Side-chain replacements in an antibody against a FeoA-like domain

The surface this antibody covers is mostly loop. One stretch presents a proline, a methionine and a glycine, another carries a lysine, and charged helical residues lie alongside. The target is a bacterial ferrous iron transporter FeoA-like domain-containing protein, and the binder is an antibody Fv. None of these binders has been made or tested, so all structures and outcomes are computed predictions.

Target sequence: MTLDRLKIGQSGIILQVGGSGALRRHLLDMGLTPKTRVMVRKVAPMGDPIELHLRGYELTLRLEDAKEIEIEEIKEAAR

Starting binder: VH: QVQLVQSGAEVKKPGASVKVSCKAFGYTFEDHPIHWVRQAPGQGLEWVGWIRISNGLTNYAQKFQGRVTMTRDTSISTAYMELSRLRSDDTAVYYCARLNGRQTALDIWGQGTMVTVSS VL: DIQMTQSPSSVSASVGDRVTIACRASESIGTYLNWYQQRPGKAPQLLIYAASNLHSGVPSRFSGSGSGTDFTLTINSLQPEDFATYYCQQVKAVPSTFGGGTKLEIK

Computed backbone of the complex, before any changes:
């Protein structure tokens, strides 16, 4: 699934970063890299952009850019 | 070209429901939330809520909570707003509009759908 | 809820005039304010976003200013096509709210 589909409080592990040249490099430079855990912390009041928590900091990302990031959703397992 | 095309005018009795459609053309439908805004005859604009197309998340003005439902069908690039338990003061033109997340603004509007509620 | 107060509610002006429309928020909204133009019988159209940025294709005679609670839309050298109703909108908080509108009429 892609990062733009996560709901508030949900987490995923980045599998792949898509996009073309400059966009892809920009996403990677912001720390959105494979094997990174990300969590959607909140959504802007008007529904876009989203605020992510990763690597101990917050990052704001538009939905159209979040769509370029493939993730595996982390589901809380039953004990 | 980018546009939003809405369903046609509706006449309803009090207590009924109405479902307005909003079909997107010329852009990737999933990339942008759809907002709904209404305008009573001769009155100003009133925000109803939004739906995030990518995951179906919604946010409604408290005034409409419990009476409004926003949905989408991504296979046909169409958003819907359903308003139930209609009353005469729900008579308005209902607009869908695309949120541009870069601008935080409603940059593309549908043509509007007149909903008239009368006994 | 954040209340948006627009003034004046209507203004009568001539082609070539300079018109200023005010919008006041009940609490600070930073620059999270948009302006829309609505011609009779038409949907609103975006003019200005983030208080002061012209939307693509909007003539340079339109300008926006302000931050916090006090905002203005200015139309320099009014043209015949500018006769419409103008709305401000705050996009800082849910519910998003609009001003009551300013109807601009030809004198």
């Amino acid at each position: 699934m892609t990062l733009d589909r996560l709901k508030i409080g949900q987490s995923g592990i980045i599998l792949q970063v898509g996009g073309s040249g400059a966009l892809r490099r920009h996403l990677l430079d912001m720390g959105l890299t494979p094997k990174t855990r990300v969590m959607v912390r909140k959504v802007a009041p008007m529904g876009d952009p989203i605020e992510l928590h990763l690597r101990g900091y917050e990052l704001t990302l538009r939905l159209e850019d979040a769509k370029e990031i493939e993730i595996e959703e982390i589901k809380e397992a039953a004990r | 070209q980018v546009q939003l095309v809405q369903s046609g005018a509706e006449v309803k009795k009090p207590g009924a429901s109405v479902k307005v459609s909003c079909k997107a053309f010329g852009y990737t439908f999933e990339d942008h939330p759809i907002h709904w805004v209404r305008q009573a005859p001769g009155q100003g604009l009133e925000w109803v809520g939004w739906i995030r197309i990518s995951n179906g998340l919604t946010n409604y003005a408290q005034k409409f909570q419990g009476r409004v439902t926003m949905t989408r069908d991504t296979s046909i690039s169409t958003a819907y707003m359903e308003l139930s338990r209609l009353r005469s003061d729900d008579t308005a033109v209902y607009y869908c509009a695309r949120l541009n997340g870069r601008q935080t603004a409603l940059d593309i509007w549908g043509q509007g759908t007149m909903v008239t509620v009368s006994s | 809820d954040i209340q948006m107060t627009q003034s004046p509610s209507s203004v009568s002006a001539s082609v070539g005039d300079r018109v200023t429309i005010a919008c006041r928020a009940s609490e600070s909204i930073g620059t999270y304010l948009n302006w829309y133009q609505q011609r009779p019988g038409k949907a609103p159209q975006l003019l200005i976003y983030a208080a002061s940025n012209l939307h693509s294709g909007v003539p340079s005679r339109f300008s926006g200013s302000g931050s916090g609670t006090d905002f203005t839309l200015t139309i320099n050298s009014l043209q015949p096509e500018d006769f419409a109703t103008y709305y401000c909108q705050q996009v800082k908080a849910v519910p998003s709210t609009f001003g009551g509108g300013t109807k601009l009429e030809i004198k």

H: and L: mark the binder's heavy and light chains, and target residues have no prefix. Numbering is sequential along each chain, not an antibody scheme. Each variant is built on and compared with the current lead, initially the starting binder.

Problem: H:Gly101, in CDR-H3, only grazes target Asp48 and Arg62. What's the likely effect of H:G101H?

Solution: Likely a loss in binding. Histidine lies against Asp48, Arg62 and Glu64, but H:Leu99 loses contact with Asp48. The added bulk may disturb the loop's fit.

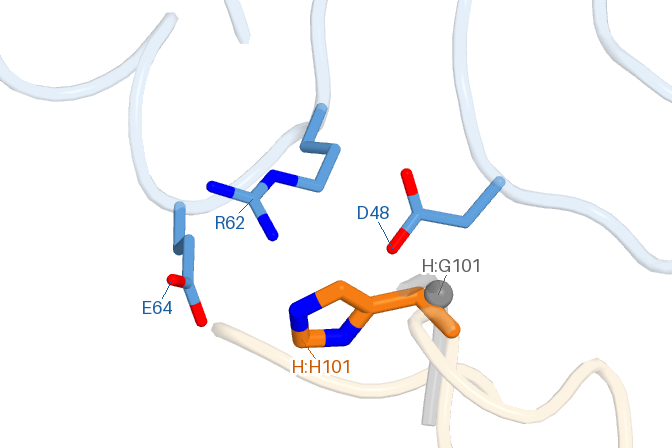
H:G101H beside target Asp48, Arg62 and Glu64, with the old residue gray, the new one orange and target residues blue. The close-ups each come from a single predicted structure, whose polar contacts are dashed; only those that persist from model to model count as bonds in the text.

Problem: Leucine replaces the same glycine, at the fringe of Asp48 and Arg62. What happens to binding in the H:G101L variant?

Solution: It likely goes down sharply. No reliable bound arrangement emerges, so contacts cannot explain the drop. Together with histidine, it suggests that this position needs glycine's small size or backbone freedom.

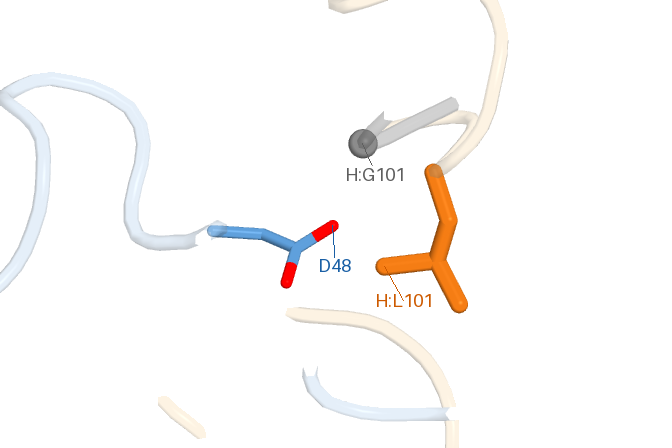
H:G101L beside target Asp48.

Problem: H:Trp50, in CDR-H2, rests on Val43, Met46 and Gly47 and hydrogen-bonds to the Pro45 backbone. Evaluate how H:W50N affects this binder compared with the current lead.

Solution: It probably underperforms by a wide margin, and the complex cannot be modelled with confidence. Asparagine can donate a hydrogen bond, but is presumably too short and polar to cover this nonpolar patch.

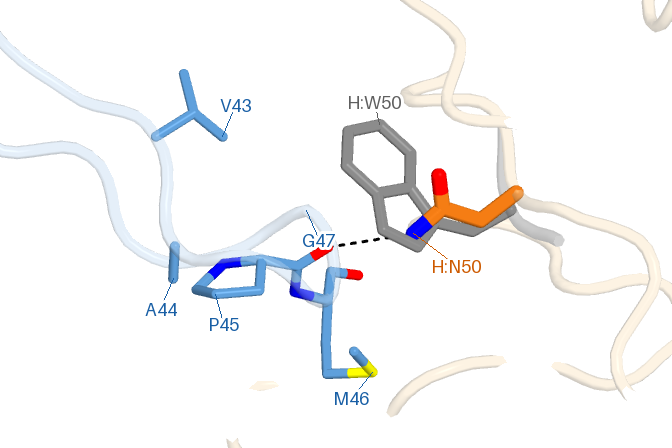
H:W50N with target Val43 through Gly47.

Problem: L:Ala93, in CDR-L3, just brushes Pro45 and Met46. Suppose L:A93S were present. Would this antibody become a poorer binder?

Solution: No, it is predicted to be about as good as before, and alanine stays. Serine makes the same faint contacts, so its hydroxyl seems to have little to do. Elsewhere, H:Asp31 loses its packing against Lys67.

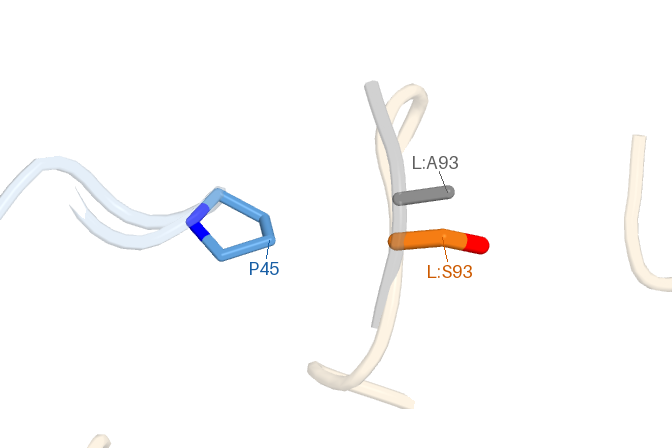
L:A93S near target Pro45.

Problem: L:Val91, in CDR-L3, sits against Met46. Could you tell me whether the L:V91W variant loses or gains affinity relative to the current lead?

Solution: Neither gain nor loss is predicted, and valine stays. Tryptophan still meets Met46. H:Ser54 and H:Asn55 gain hydrogen bonds to Arg5, and H:Arg102 reaches Glu64, but H:Pro33 leaves Gly47 and Asp48, and H:Leu99 leaves Asp48. These changes may cancel.

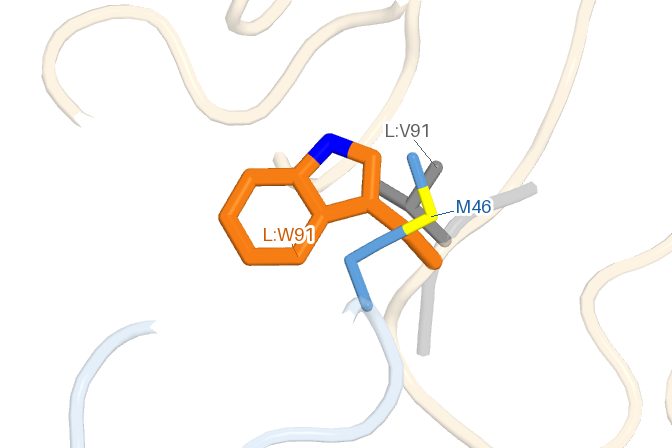
L:V91W beside target Met46.

Problem: In CDR-H3, H:Gly101 skims Asp48 and Arg62, while H:Thr104 touches Met46. What's the likely effect of H:G101K + H:T104V?

Solution: Likely a large loss in binding. Lysine packs against Asp48 and Arg62 and forms a salt bridge with Glu64, while valine touches Met46 and Pro49. The binder shifts, parting H:Asp31 from Lys67 and H:Pro33 from Leu63. Positive charges also meet, H:Lys101 near Arg62 and L:Lys92 near Lys42. Repulsion and displacement may outweigh the new contacts, though neither replacement can be blamed alone.

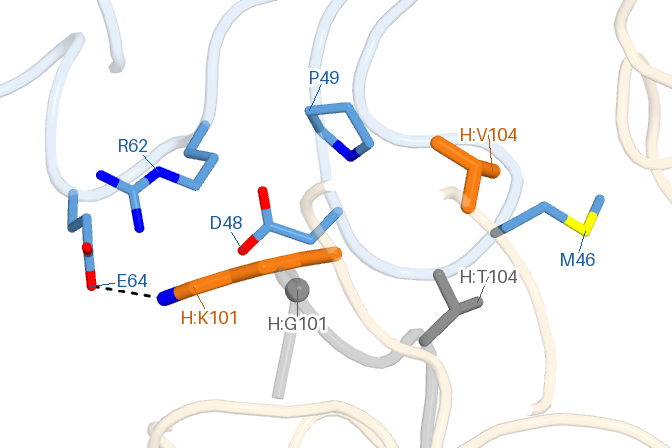
H:G101K + H:T104V with target Met46, Asp48, Pro49, Arg62 and Glu64.

Problem: H:Asp31, in CDR-H1, touches Glu64 and forms a salt bridge with Lys67. L:Ser96, in CDR-L3, touches Met46. What happens to binding in the H:D31S + L:S96L variant?

Solution: It likely goes up, and this variant becomes the current lead. H:Ser31 keeps the Glu64 contact but gives up Lys67. L:Leu96 covers Pro45 and Met46, and H:Leu106 now reaches Met46. Removing a negative charge beside Glu64 could help, as could the extra nonpolar packing, but this pair alone cannot separate them.

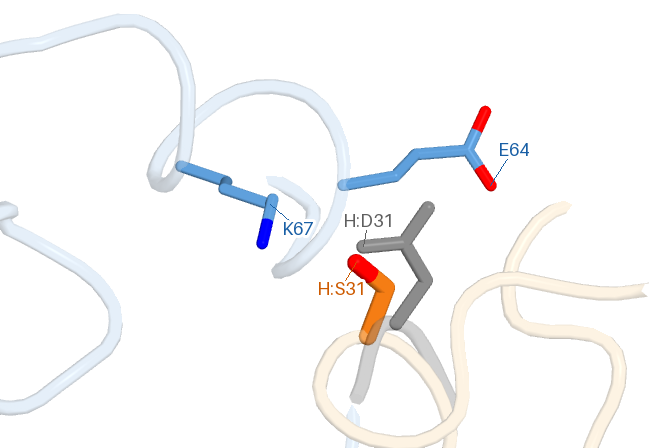
H:D31S beside target Glu64 and Lys67.

Problem: H:Ser54, in CDR-H2, nestles against Asp4 and hydrogen-bonds to its backbone. Evaluate H:S54Y against the current lead.

Solution: It probably underperforms badly, and its placement on the target is uncertain. Serine holds its hydroxyl close to the main chain, and tyrosine's ring plausibly cannot fit so near the target backbone.

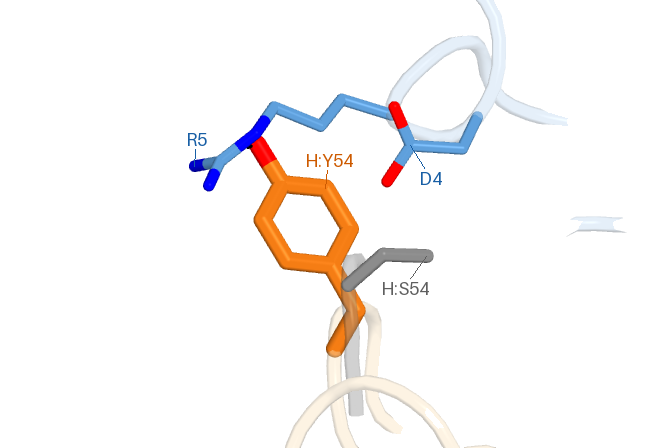
H:S54Y near target Asp4 and Arg5.

Problem: H:Asn55, in CDR-H2, lies against Arg5 and Lys7 and hydrogen-bonds to the Leu6 backbone. Suppose H:N55D were present. Would the antibody become a poorer binder?

Solution: Yes, a poorer one is predicted. Aspartate keeps only a glancing contact with Lys7, and H:Arg52 also loses its bond to Leu6. An acid looks attractive beside basic residues, but it lacks the amide's hydrogen-bond donor, which seems to matter more here.

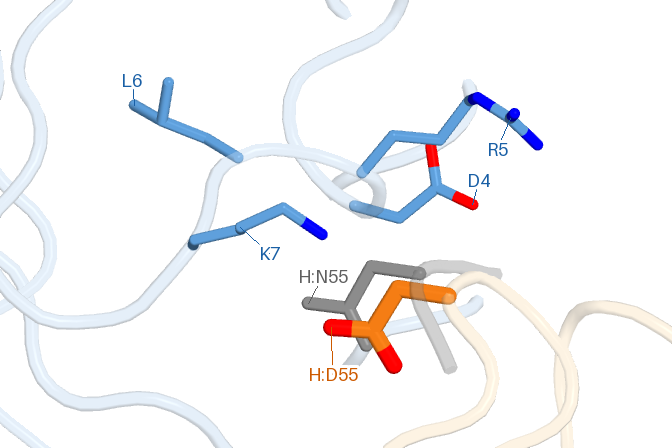
H:N55D with target Asp4, Arg5, Leu6 and Lys7.

Problem: H:Ala105, in CDR-H3, scarcely reaches Met46, while L:Val91 presses against it. Please tell me whether H:A105P + L:V91L loses or gains affinity relative to the current lead.

Solution: It is predicted to lose a great deal, with no dependable structure to show why. Since L:Val91 can give way to tryptophan, a backbone constraint from proline is a reasonable suspect, but neither replacement is tried alone.

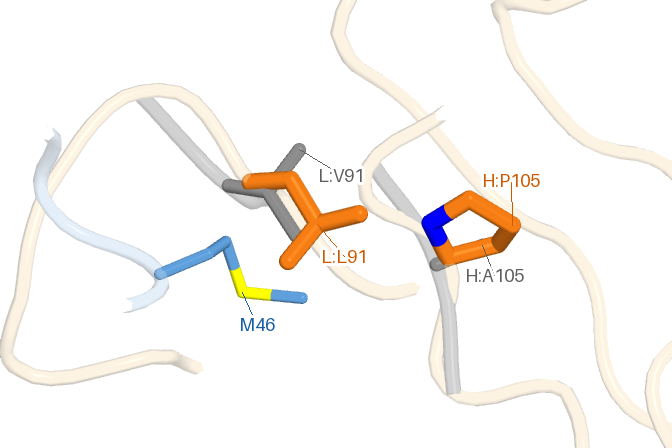
H:A105P + L:V91L near target Met46, with the variant overlaid on the earlier design's pose.

Problem: H:His35, in CDR-H1, contacts Met46 and hydrogen-bonds to its backbone. In the current lead, the H:Gly101 backbone bonds to Arg62. What's the likely effect of H:H35V + H:G101H?

Solution: Likely a large loss in binding, and no trustworthy complex is obtained. Valine's side chain cannot supply the hydrogen bond to Met46, and H:G101H is already unfavorable in the starting binder. Both may contribute.

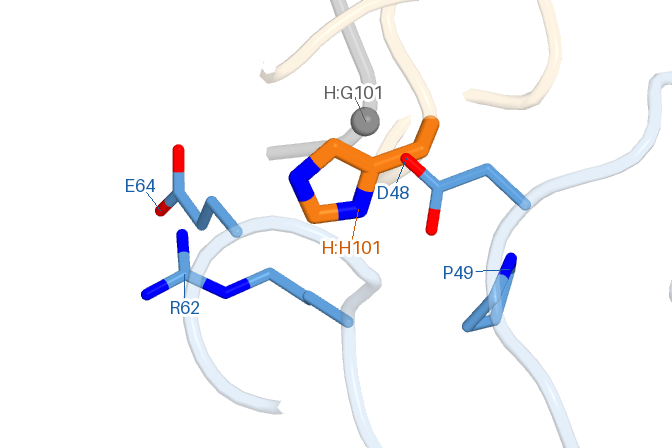
H:G101H with target Asp48, Pro49, Arg62 and Glu64.

Problem: Phenylalanine replaces H:Ser54, which touches Asp4 and bonds to its backbone. What happens to binding in the H:S54F variant?

Solution: It likely goes down steeply, and the binding geometry is unresolved. Aromatic rings fare poorly here with or without a hydroxyl, which points to size as the difficulty.

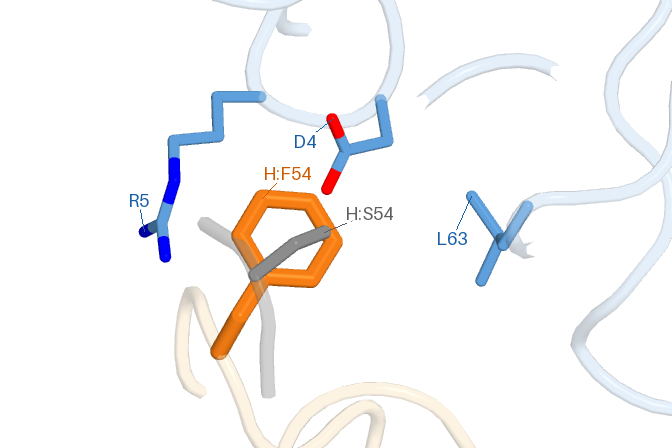
H:S54F near target Asp4, Arg5 and Leu63.

Problem: L:Leu96 contacts Pro45 and Met46. Evaluate how L:L96S, which restores the starting residue, compares with the current lead.

Solution: It probably outperforms the current lead, and takes its place. Serine touches only Met46. H:Trp50 loses Val43, H:Gly101 loses its bond to Arg62, and H:Arg102 loses a salt bridge with Asp65, so the contacts do not explain the gain. Only H:D31S now differs from the start, which credits that replacement with the earlier improvement.

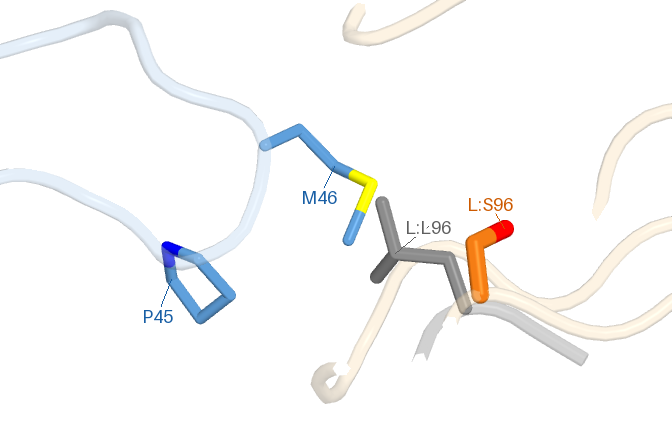
L:L96S beside target Pro45 and Met46.

Problem: H:Trp50 now rests on Met46 and Gly47 and bonds to the Pro45 backbone. Suppose H:W50Y were present. Would the antibody become a poorer binder?

Solution: No, it is expected to be about as good, and tryptophan stays. Tyrosine preserves the hydrogen bond and covers Pro45, Met46 and Gly47. Set beside asparagine, this suggests a need for a broad aromatic face carrying a donor.

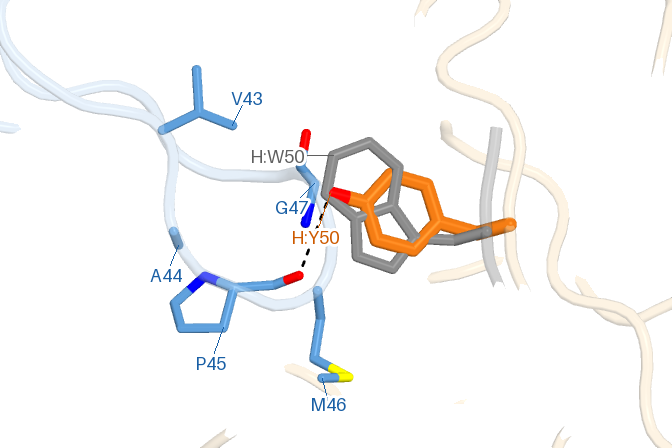
H:W50Y with target Val43 through Gly47.

Problem: H:Leu57, in CDR-H2, makes only marginal contact with Val43. Could you say whether H:L57E loses or gains affinity relative to the current lead?

Solution: It is predicted to gain affinity, and becomes the current lead. Glutamate lies along Lys7 and hydrogen-bonds to the Ile8 backbone, while H:Trp50 regains Val43. An underused nonpolar residue thus gives way to a hydrogen-bond acceptor, whose charge probably also suits the nearby lysine.

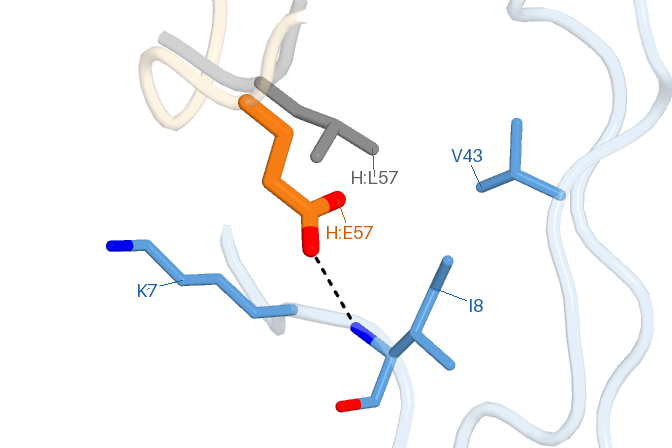
H:L57E with target Lys7, Ile8 and Val43.

Problem: H:Arg52, in CDR-H2, bonds to the backbones of Asp4 and Leu6 and touches Leu63. H:Leu99, in CDR-H3, contacts Met46 and Asp48. What's the likely effect of H:R52Y + H:L99I?

Solution: Likely a large loss in binding. Tyrosine bonds to Asp4 and packs against Ile50 and Leu63, but misses Leu6. Isoleucine retains only Met46. H:Glu57 loses its bond to Ile8, H:Asn55 leaves Arg5, and H:Ser54 switches its bond from the backbone of Asp4 to the side chain. A disrupted backbone-bonding network is a plausible cause, though each replacement's share is unknown.

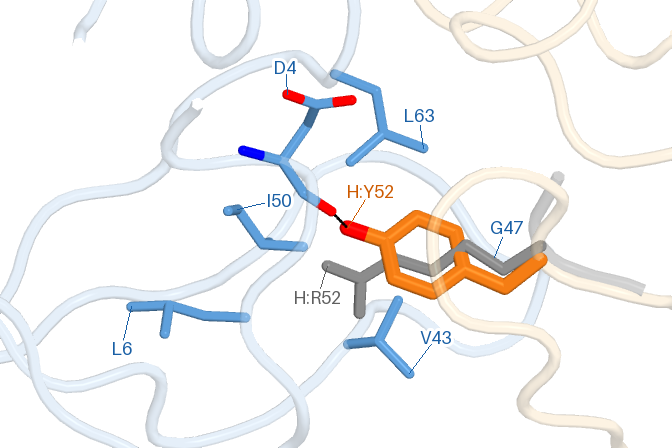
H:R52Y among target Asp4, Leu6, Val43, Gly47, Ile50 and Leu63.

Problem: Arginine replaces H:Asn55, which contacts Arg5 and Lys7 and bonds to the Leu6 backbone. What happens to binding in the H:N55R variant?

Solution: It likely goes down a long way. Arginine still touches Arg5 and Lys7 but bonds to the Arg5 backbone instead, and H:Ser54 loses its packing against Asp4. As with aspartate, the Leu6 bond is gone, and repulsion from Arg5 and Lys7 probably adds to the cost.

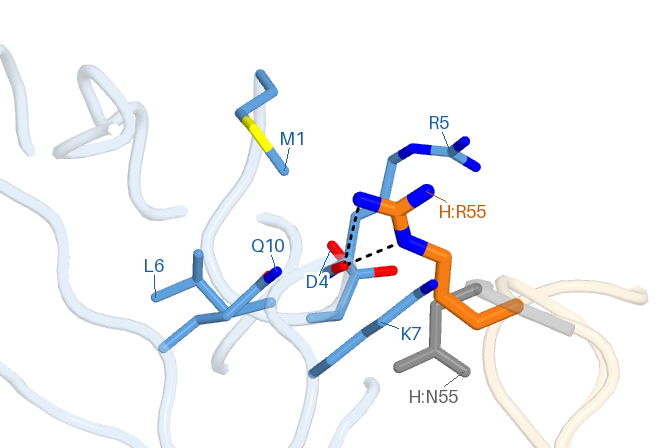
H:N55R among target Met1, Asp4, Arg5, Leu6, Lys7 and Gln10.

The best design overall carries H:D31S + H:L57E. It is predicted to bind far better than the start, with a confidently modelled interface.

Final binder: VH: QVQLVQSGAEVKKPGASVKVSCKAFGYTFESHPIHWVRQAPGQGLEWVGWIRISNGETNYAQKFQGRVTMTRDTSISTAYMELSRLRSDDTAVYYCARLNGRQTALDIWGQGTMVTVSS VL: DIQMTQSPSSVSASVGDRVTIACRASESIGTYLNWYQQRPGKAPQLLIYAASNLHSGVPSRFSGSGSGTDFTLTINSLQPEDFATYYCQQVKAVPSTFGGGTKLEIK

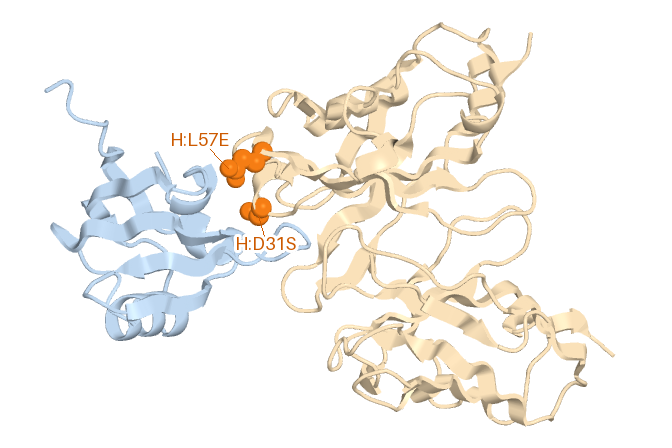
The whole final complex, with the target pale blue, the binder pale orange and the side chains of H:Ser31 and H:Glu57 as orange spheres.

The predictions favor a binder that encloses target Met46 and its loop, using H:Pro33, H:His35, H:Trp50, H:Leu99, H:Thr104, L:Val91, L:Val94 and L:Ser96. H:50 suits an aromatic hydrogen-bond donor, either tryptophan or tyrosine, and L:96 does better with serine than leucine. L:91 tolerates tryptophan and L:93 serine, without benefit.

They also favor hydrogen bonds from CDR-H2 to the target backbone between Asp4 and Ile8, supplied by arginine at H:52, a small serine at H:54, neutral asparagine at H:55 and glutamate at H:57. Beside Glu64, serine at H:31 is preferred to aspartate, even at the price of a salt bridge.

They disfavor bulky replacements for H:Gly101, aromatic rings at H:54, a short polar side chain at H:50 and either charge at H:55. On this surface, added contacts appear to help only when the existing loop packing and backbone hydrogen bonds survive.